The target was 1-deoxy-D-xylulose-5-phosphate synthase from Cytophagales.

Target sequence: MKSRIMYLENKETGEARIGRVTFSRTFQTIYYRDKTFHRAGSEKIQGNFFDAETREEYWISGCKKKGSDYHWSNKVPVAIDDDVKVEYWTSIRGAEEKIT

Starting antibody Fv, numbered sequentially along each chain: VH: QVQLVQSGAEVKKPGASVKVSCKASGYTFNNYLINWVRQATGQGLEWMGWIEPDFDDTGYAQKFQGRVTMTRNTSISTAYMELSSLRSEDTAVYYCARISDDDDYITLAYWGQGTTVTVSS VL: QSVLTQPPSVSAAPGQKVTISCSGSSSNIGKDGVSWYQQLPGTAPKLLIYDNNKRPSGIPDRFSGSKSGTSATLGITGLQTGDEADYYCGTEDASVPGTVVFGGGTKLTVL

Here is the predicted structure of the unmutated complex.
């Protein structure tokens, strides 16, 4: 099962994070921490996935490689999970000097 | 209705490349894997790989790793399979197929009509 | 050759029942759902059975599927001459995640 570093934005709260996710075989389900997300299918929602337990709507996408640290929200810098910080800055953003 | 319409037949020389297209309609293209399967004359089905069109992710059969590239253009709901360094044994019918709606497994529910690729000198 | 083993051919008379076997391993059929495909001459494959025993809409109930351990079976009752086709089993292979494997196919002849 592949894992990727991805951008996750809760469309209900505006909270966004960079974290490591894994996928179901069909990519219909994303697993992140203790959360499970189902793809919206034909449903029209604010994002592309919803939290299986709370039904909150999310936007989940690849990380941008250039530009500001605000990603798609453009409101505040996105929070980066500690366990992905080194890989995110070195392999995705190419900015090793930003590892803290 | 889900439809997958593939590009027309191709005749290629050994060493060339071929790119087969698969235009999807009747569903949200980004939401489902597209698989590629080929079948040489008188032989069985051979899985080549899949593309996940939302994240542009791919998984290739080991046999084709390094020779196959699966891509898509989401604005026209089209998947592509390109096979390079063609050999005569690549002569086959090439199919695209979309996975089912309600299965936790990769099950190929909708198939294109097939594209015949002939590799001859 | 094929990771999944099917008999190369089977035959039965019109109106009879036939079964087609598909033998695999604990890493594929033993763990993952089995699908069955019908391929009529000159056409693309068509899904008959998924998740071991489920039929898509439009598939008559004379087509059935089952799984026991590392083997799967397609059953066809009330055979018709239009059932003459090649039949393939398919599943995922957990030993190489994200891959799909097919059986070698079984040619059904209705005599």
């Amino acid at each position: 099962m592949k894992s990727r570093i991805m951008y996750l934005e809760n469309k209900e709260t505006g909270e966004a994070r960079i974290g490591r996710v894994t996928f179901s075989r069909t990519f219909q389900t994303i697993y992140y921490r203790d959360k499970t997300f189902h793809r919206a299918g034909s449903e029209k929602i604010q994002g592309n996935f919803f939290d299986a337990e709370t039904r909150e709507e999310y936007w989940i996408s690849g990380c941008k490689k250039k530009g500001s640290d605000y990603h798609w929200s453009n409101k505040v810098p996105v929070a980066i999970d500690d366990d992905v910080k080194v890989e995110y800055w070195t392999s995705i953003r190419g900015a090793e000097e930003k590892i803290t | 209705q889900v439809q997958l319409v593939q590009s027309g037949a191709e005749v290629k020389k050994p060493g060339a490349s071929v790119k087969v297209s698969c235009k999807a309609s009747g569903y949200t293209f980004n939401n489902y894997l597209i698989n590629w399967v080929r079948q040489a004359t008188g032989q069985g089905l051979e899985w080549m790989g899949w593309i996940e069109p939302d994240f542009d992710d791919t998984g290739y059969a080991q046999k084709f790793q390094g020779r196959v590239t699966m891509t898509r253009n989401t604005s026209i709901s089209t998947a592509y399979m390109e096979l390079s360094s063609l050999r005569s044994e690549d002569t086959a019918v090439y199919y695209c197929a979309r996975i089912s709606d309600d299965d936790d497994y990769i099950t190929l529910a909708y198939w294109g009509q097939g594209t015949t690729v002939t590799v001859s000198s | 050759q094929s990771v999944l083993t099917q008999p190369p051919s089977v035959s039965a008379a019109p109106g009879q029942k036939v079964t087609i076997s598909c033998s695999g391993s604990s890493s594929n059929i033993g763990k993952d759902g089995v699908s069955w495909y019908q391929q009529l001459p000159g056409t693309a494959p068509k899904l008959l059975i998924y998740d071991n025993n489920k039929r898509p809409s439009g598939i008559p109930d004379r087509f059935s599927g089952s799984k026991s351990g590392t083997s799967a079976t397609l059953g066809i009752t009330g055979l018709q001459t239009g059932d003459e086709a090649d039949y393939y089993c398919g599943t995922e292979d957990a030993s190489v995640p994200g891959t799909v494997v097919f059986g070698g196919g079984t040619k059904l002849t209705v005599l």

All structures and binding effects here were predicted, not measured, and may be mistaken.

## Candidate 1: heavy 103

Heavy D103P was predicted to bind better than the starting design. In CDR-H3, Asp103 had only grazed target Thr26. Proline made a backbone hydrogen bond to that residue and rested against target Gln28, while heavy Ile106 gained contact with target Arg25. Shedding a charge that had no partner on the target may have helped. This candidate became the template, the design on which further replacements were made and against which they were judged.

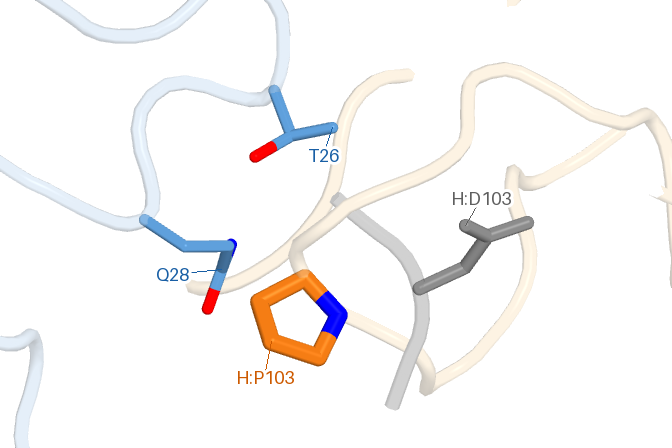
Heavy D103P with target Thr26 and Gln28, showing the old side chain in gray, the new in orange and the target in blue. The close-ups each come from a single predicted structure, whose polar contacts are dashed; the description keeps to bonds found in a majority of the models.

## Candidate 2: heavy 54, 99, 103 and light 96

Heavy D54E, I99T and P103D with light V96Q gave a poorer predicted binder. It could not be placed reliably on the target. In the template, heavy Asp54 had bonded to target Arg39 and Asn48, heavy Ile99 and Pro103 had engaged target Thr26, and light Val96 had lacked a steady partner. The heavy replacements were therefore likelier causes.

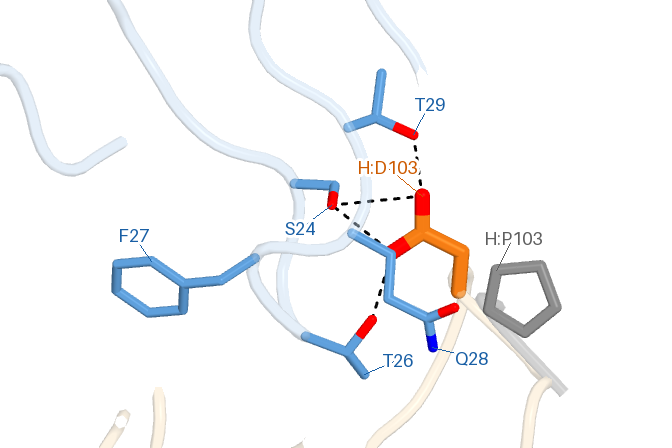
Heavy P103D with target residues Ser24, Thr26, Phe27, Gln28 and Thr29.

## Candidate 3: heavy 32, 52, 55 and 103

With heavy Y32D, E52D, F55L and P103D, the antibody was predicted to bind far worse. No dependable binding arrangement emerged. Shortening heavy Glu52 could have strained its salt bridge to target Arg39, and replacing heavy Phe55 removed a ring from a hydrophobic patch, but these effects could not be separated.

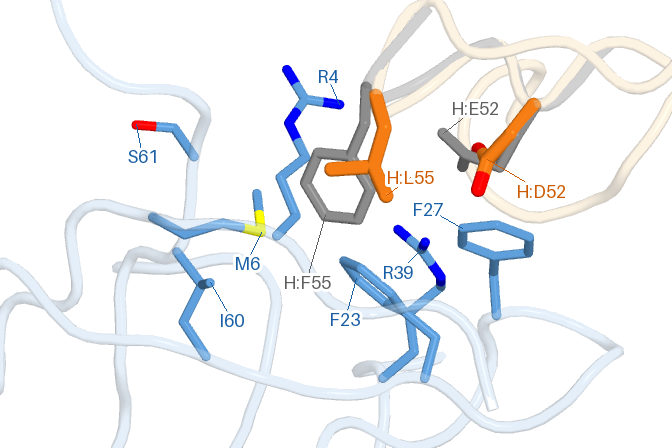
Heavy F55L and E52D overlaid on the template's pose, with target residues including Met6, Phe23, Phe27 and Arg39.

## Candidate 4: heavy 103

Heavy P103S left predicted binding about the same, and proline was retained. Serine only brushed target Thr26. Heavy Asp104 and Ile106 lost their contacts with target Arg25, while heavy Tyr105 moved against it. This suggested that the earlier gain owed more to removing aspartate than to proline's particular contacts.

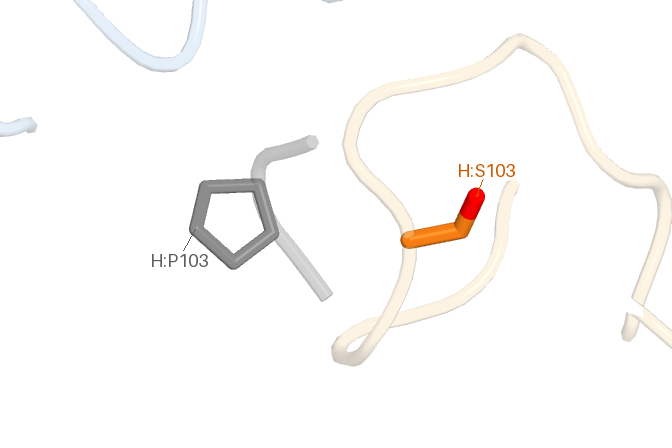
Heavy P103S, with the template overlaid on the candidate's pose and no target residue near enough to draw.

## Candidate 5: heavy 104 and 105

Heavy D104E and Y105Q together made a better predicted binder, which became the template. Heavy Glu104 kept the backbone hydrogen bond to target Arg25, and heavy Gln105, like the tyrosine, only skimmed target Arg25 and Thr26. Heavy Ile106 lost its packing on that arginine. The contacts did not explain the gain.

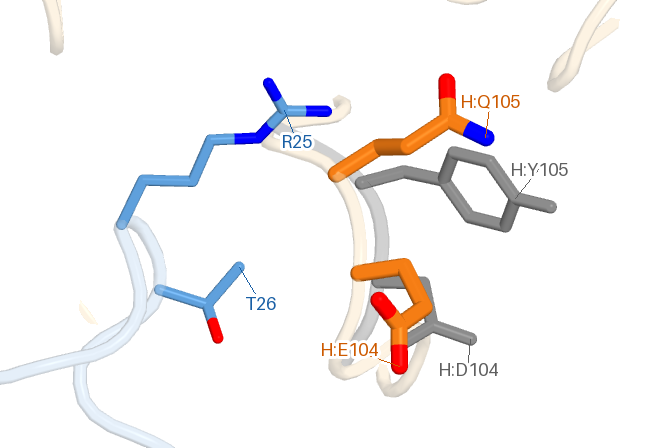
Heavy D104E and Y105Q beside target Arg25 and Thr26.

## Candidate 6: heavy 55

Heavy F55L alone was predicted to bind far worse. Phe55, in CDR-H2, had nestled among target Met6, Phe23, Ile30, Phe49 and Ser61, whereas the leucine candidate had no trustworthy placement. Leucine is also hydrophobic, so this patch probably needed the size and flat face of an aromatic ring.

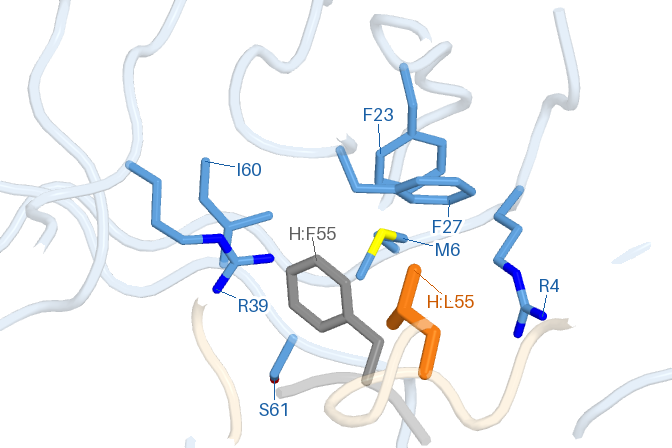
Heavy F55L among target residues including Met6, Phe23, Ile60 and Ser61.

## Candidate 7: heavy 32 and 57

Combining heavy Y32I and D57Q produced a much poorer predicted binder. Heavy Tyr32 had scarcely reached target Gln28, while isoleucine leaned on target Gly41. Heavy Gln57 lay against target Phe27, as the aspartate had. Elsewhere, heavy Phe55 lost contact with target Ser61, and light Asp32 lost its salt bridge to target Arg25. The antibody may have shifted as a whole, through either replacement or both.

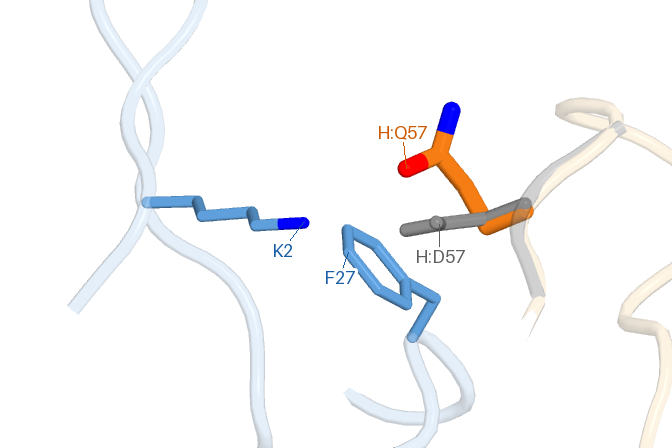
Heavy D57Q with target Lys2 and Phe27, the template overlaid on the candidate's pose.

## Candidate 8: heavy 54

The heavy D54F candidate was predicted to bind much worse. Asp54, in CDR-H2, had formed a salt bridge with target Arg39 and a hydrogen bond with target Asn48. Phenylalanine instead lay against target Trp59 and Ser61, and heavy Pro103 came away from target Gln28. The new packing apparently could not repay the loss of the polar bonds.

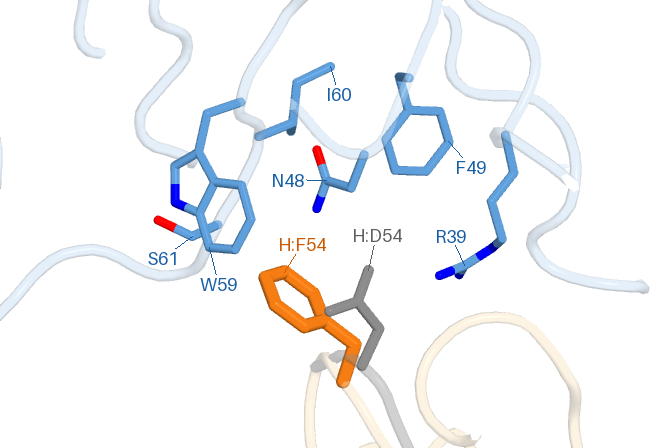
Heavy D54F with target residues including Arg39, Asn48, Trp59 and Ser61.

## Candidate 9: heavy 50, 103, 104 and 106

Heavy W50I, P103Y, E104Y and I106H yielded a far poorer predicted binder. Its position on the target was uncertain. Heavy Trp50 had pressed against target Phe27, while heavy Pro103 and Glu104 had made backbone hydrogen bonds to target Thr26 and Arg25. Losing the broad tryptophan ring, crowding CDR-H3 with aromatic groups, or both could have been responsible.

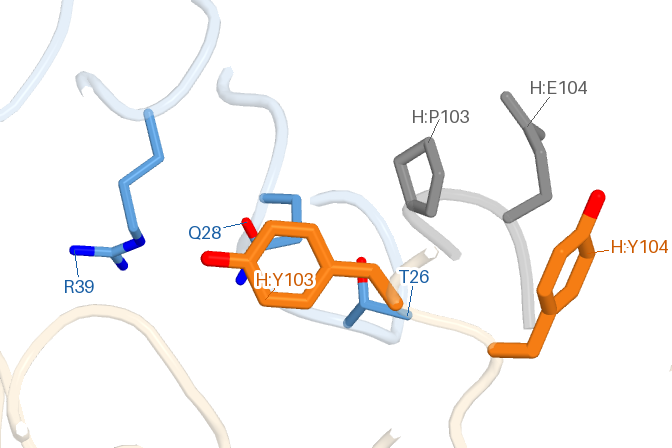
Heavy P103Y and E104Y overlaid on the template's pose, with target Thr26, Gln28 and Arg39.

## Candidate 10: light 32

Light D32E was predicted to bind about as well as the template, which stayed unchanged. Both acids at this CDR-L1 position formed a salt bridge with target Arg25. The long, flexible arginine could presumably accommodate either length.

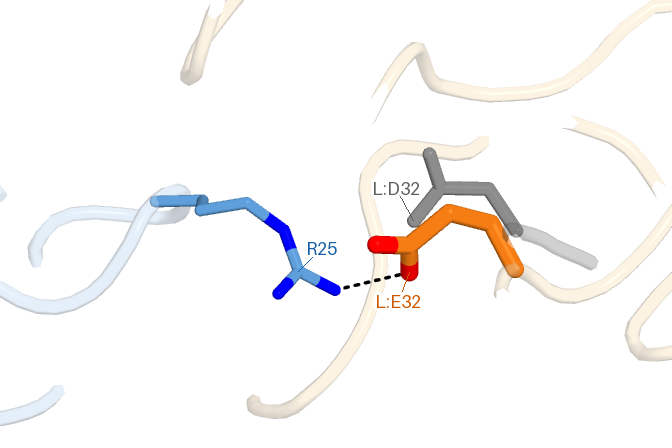
Light D32E beside target Arg25.

## Candidate 11: heavy 54 and 104

Heavy D54Q with E104D was predicted to bind far worse. The new contacts could not be assigned with confidence. Heavy Asp104 had already made the backbone bond to target Arg25 in an earlier template, so suspicion fell on heavy Gln54, whose neutral amide could not form a salt bridge with target Arg39.

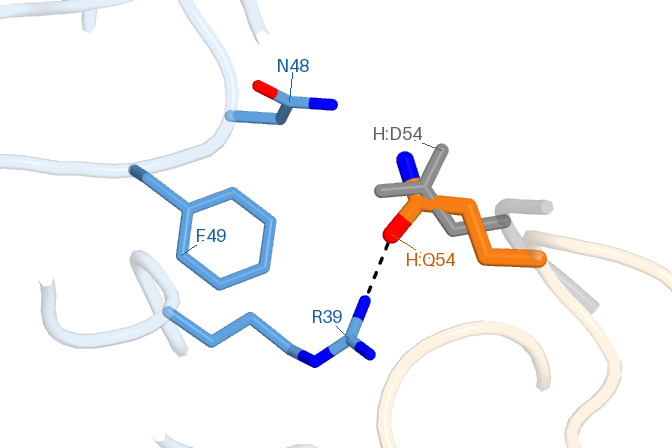
Heavy D54Q with target Arg39, Asn48 and Phe49.

## Candidate 12: heavy 54

The single replacement heavy D54A gave a much poorer predicted binder. Alanine hardly reached target Arg39, and both the salt bridge and the hydrogen bond to target Asn48 disappeared. Heavy Phe55 also lost target Ser61, and heavy Pro103 lost target Gln28. Aspartate thus seemed to help seat other parts of the interface as well as supplying charge.

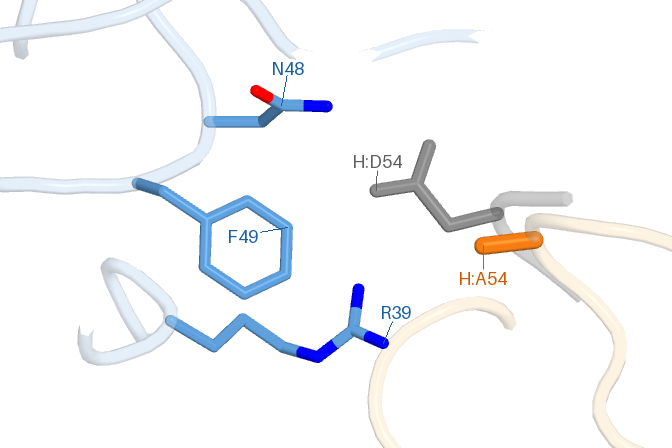
Heavy D54A with target Arg39, Asn48 and Phe49.

## Candidate 13: heavy 57, 104 and light 32, 92

Heavy D57F and E104D with light D32E and E92L were predicted to bind better, and all four entered the template. Heavy Asp57 had contacted only target Phe27, whereas phenylalanine also reached target Arg4 and Phe23. At target Arg25, heavy Asp104 kept the backbone bond, light Glu32 kept the salt bridge, and heavy Ile106 regained its packing. Light Leu92 still lay against that arginine but gave up the glutamate's salt bridge. Wider aromatic packing was a plausible source of the gain, although no candidate isolated it.

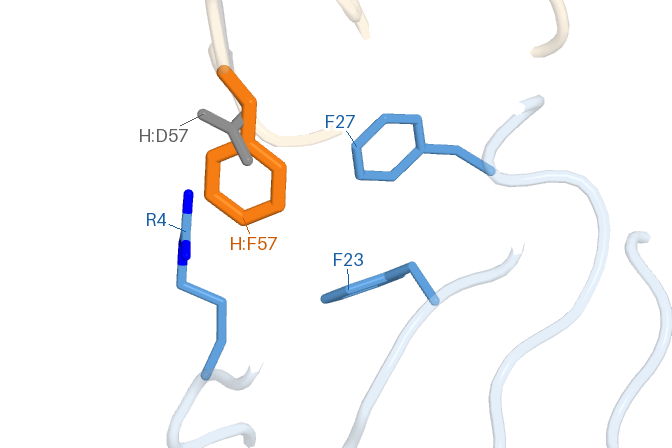
Heavy D57F with target Arg4, Phe23 and Phe27.

## Candidate 14: heavy 99

Heavy I99Y made a far poorer predicted binder. Ile99, in CDR-H3, had sat against target Thr26, but tyrosine made only glancing contact, and heavy Asp104 lost its backbone bond to target Arg25. The larger ring may have pushed the loop out of position.

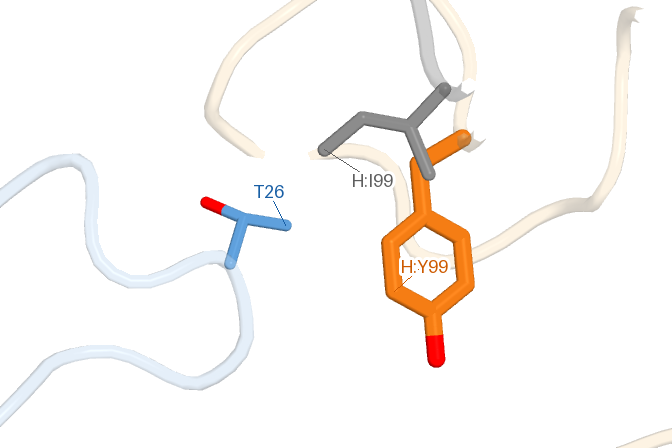
Heavy I99Y beside target Thr26.

## Candidate 15: heavy 33, 99, 106 and light 92

A candidate carrying heavy L33R, I99Y and I106L with light L92F was predicted to bind much worse. It had no convincing docked structure. The original aliphatic side chains had covered target Arg25, Thr26 and Phe27. Heavy I99Y had been costly by itself and might have sufficed, so little could be learned about the other replacements.

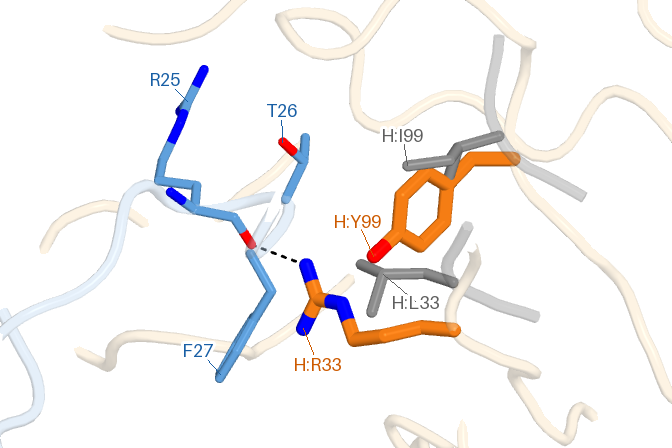
Heavy L33R and I99Y with target Arg25, Thr26 and Phe27.

## Candidate 16: heavy 33, 55, 106 and light 92

Heavy L33Q, F55V and I106Q with light L92W resulted in a much poorer predicted binder. Its placement remained unresolved. Heavy Leu33 had touched target Phe27, and heavy Ile106 and light Leu92 had touched target Arg25. Valine is smaller still than the leucine tried at heavy 55, so an underfilled hydrophobic patch was a likely but unproven contributor.

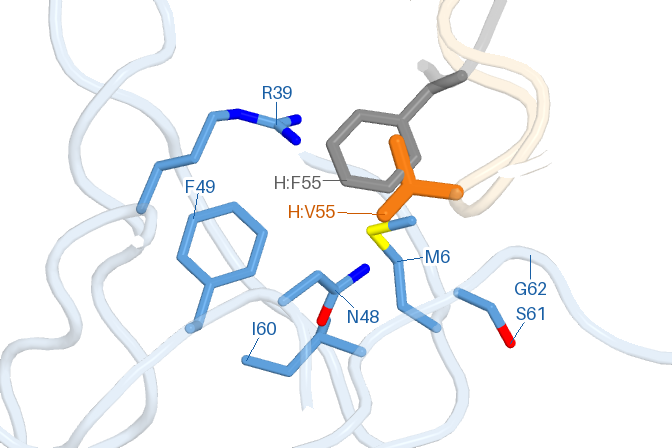
Heavy F55V among target residues including Met6, Phe49, Ile60 and Ser61.

## What the predictions favored

Candidate 13 was the best overall and was predicted to bind far better than the start, with moderate confidence in its modelled interface. It carried heavy D57F, D103P and Y105Q and light D32E and E92L, with heavy 104 back at aspartate.

Final sequence: VH: QVQLVQSGAEVKKPGASVKVSCKASGYTFNNYLINWVRQATGQGLEWMGWIEPDFDFTGYAQKFQGRVTMTRNTSISTAYMELSSLRSEDTAVYYCARISDDPDQITLAYWGQGTTVTVSS VL: QSVLTQPPSVSAAPGQKVTISCSGSSSNIGKEGVSWYQQLPGTAPKLLIYDNNKRPSGIPDRFSGSKSGTSATLGITGLQTGDEADYYCGTLDASVPGTVVFGGGTKLTVL

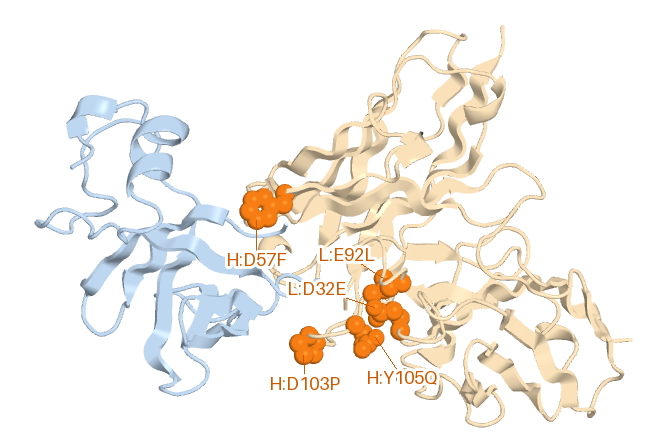
The final complex, with the target in pale blue, the binder in pale orange and side chains that differ from the start as orange spheres.

The clearest preferences came from single replacements. The predictions favored aspartate at heavy 54 for target Arg39 and Asn48, phenylalanine at heavy 55 for the patch around target Met6, Phe23, Ile30 and Phe49, and isoleucine over tyrosine at heavy 99 for target Thr26. At heavy 103, neutral proline and serine did similarly well, and either acid at light 32 suited target Arg25.

Other preferences rested on contacts and combined replacements, so they were less certain. Heavy Leu33, Trp50 and Phe57 offered hydrophobic surfaces to target Phe27, and heavy Glu52 supplied another acid for target Arg39. Target Arg25 received a backbone bond from heavy 104 and aliphatic packing from heavy Ile106 and light Leu92.

The predictions argued against removing the charge at heavy 54, swapping the ring at heavy 55 for a smaller aliphatic group, placing a bulky ring at heavy 99, or restoring aspartate at heavy 103.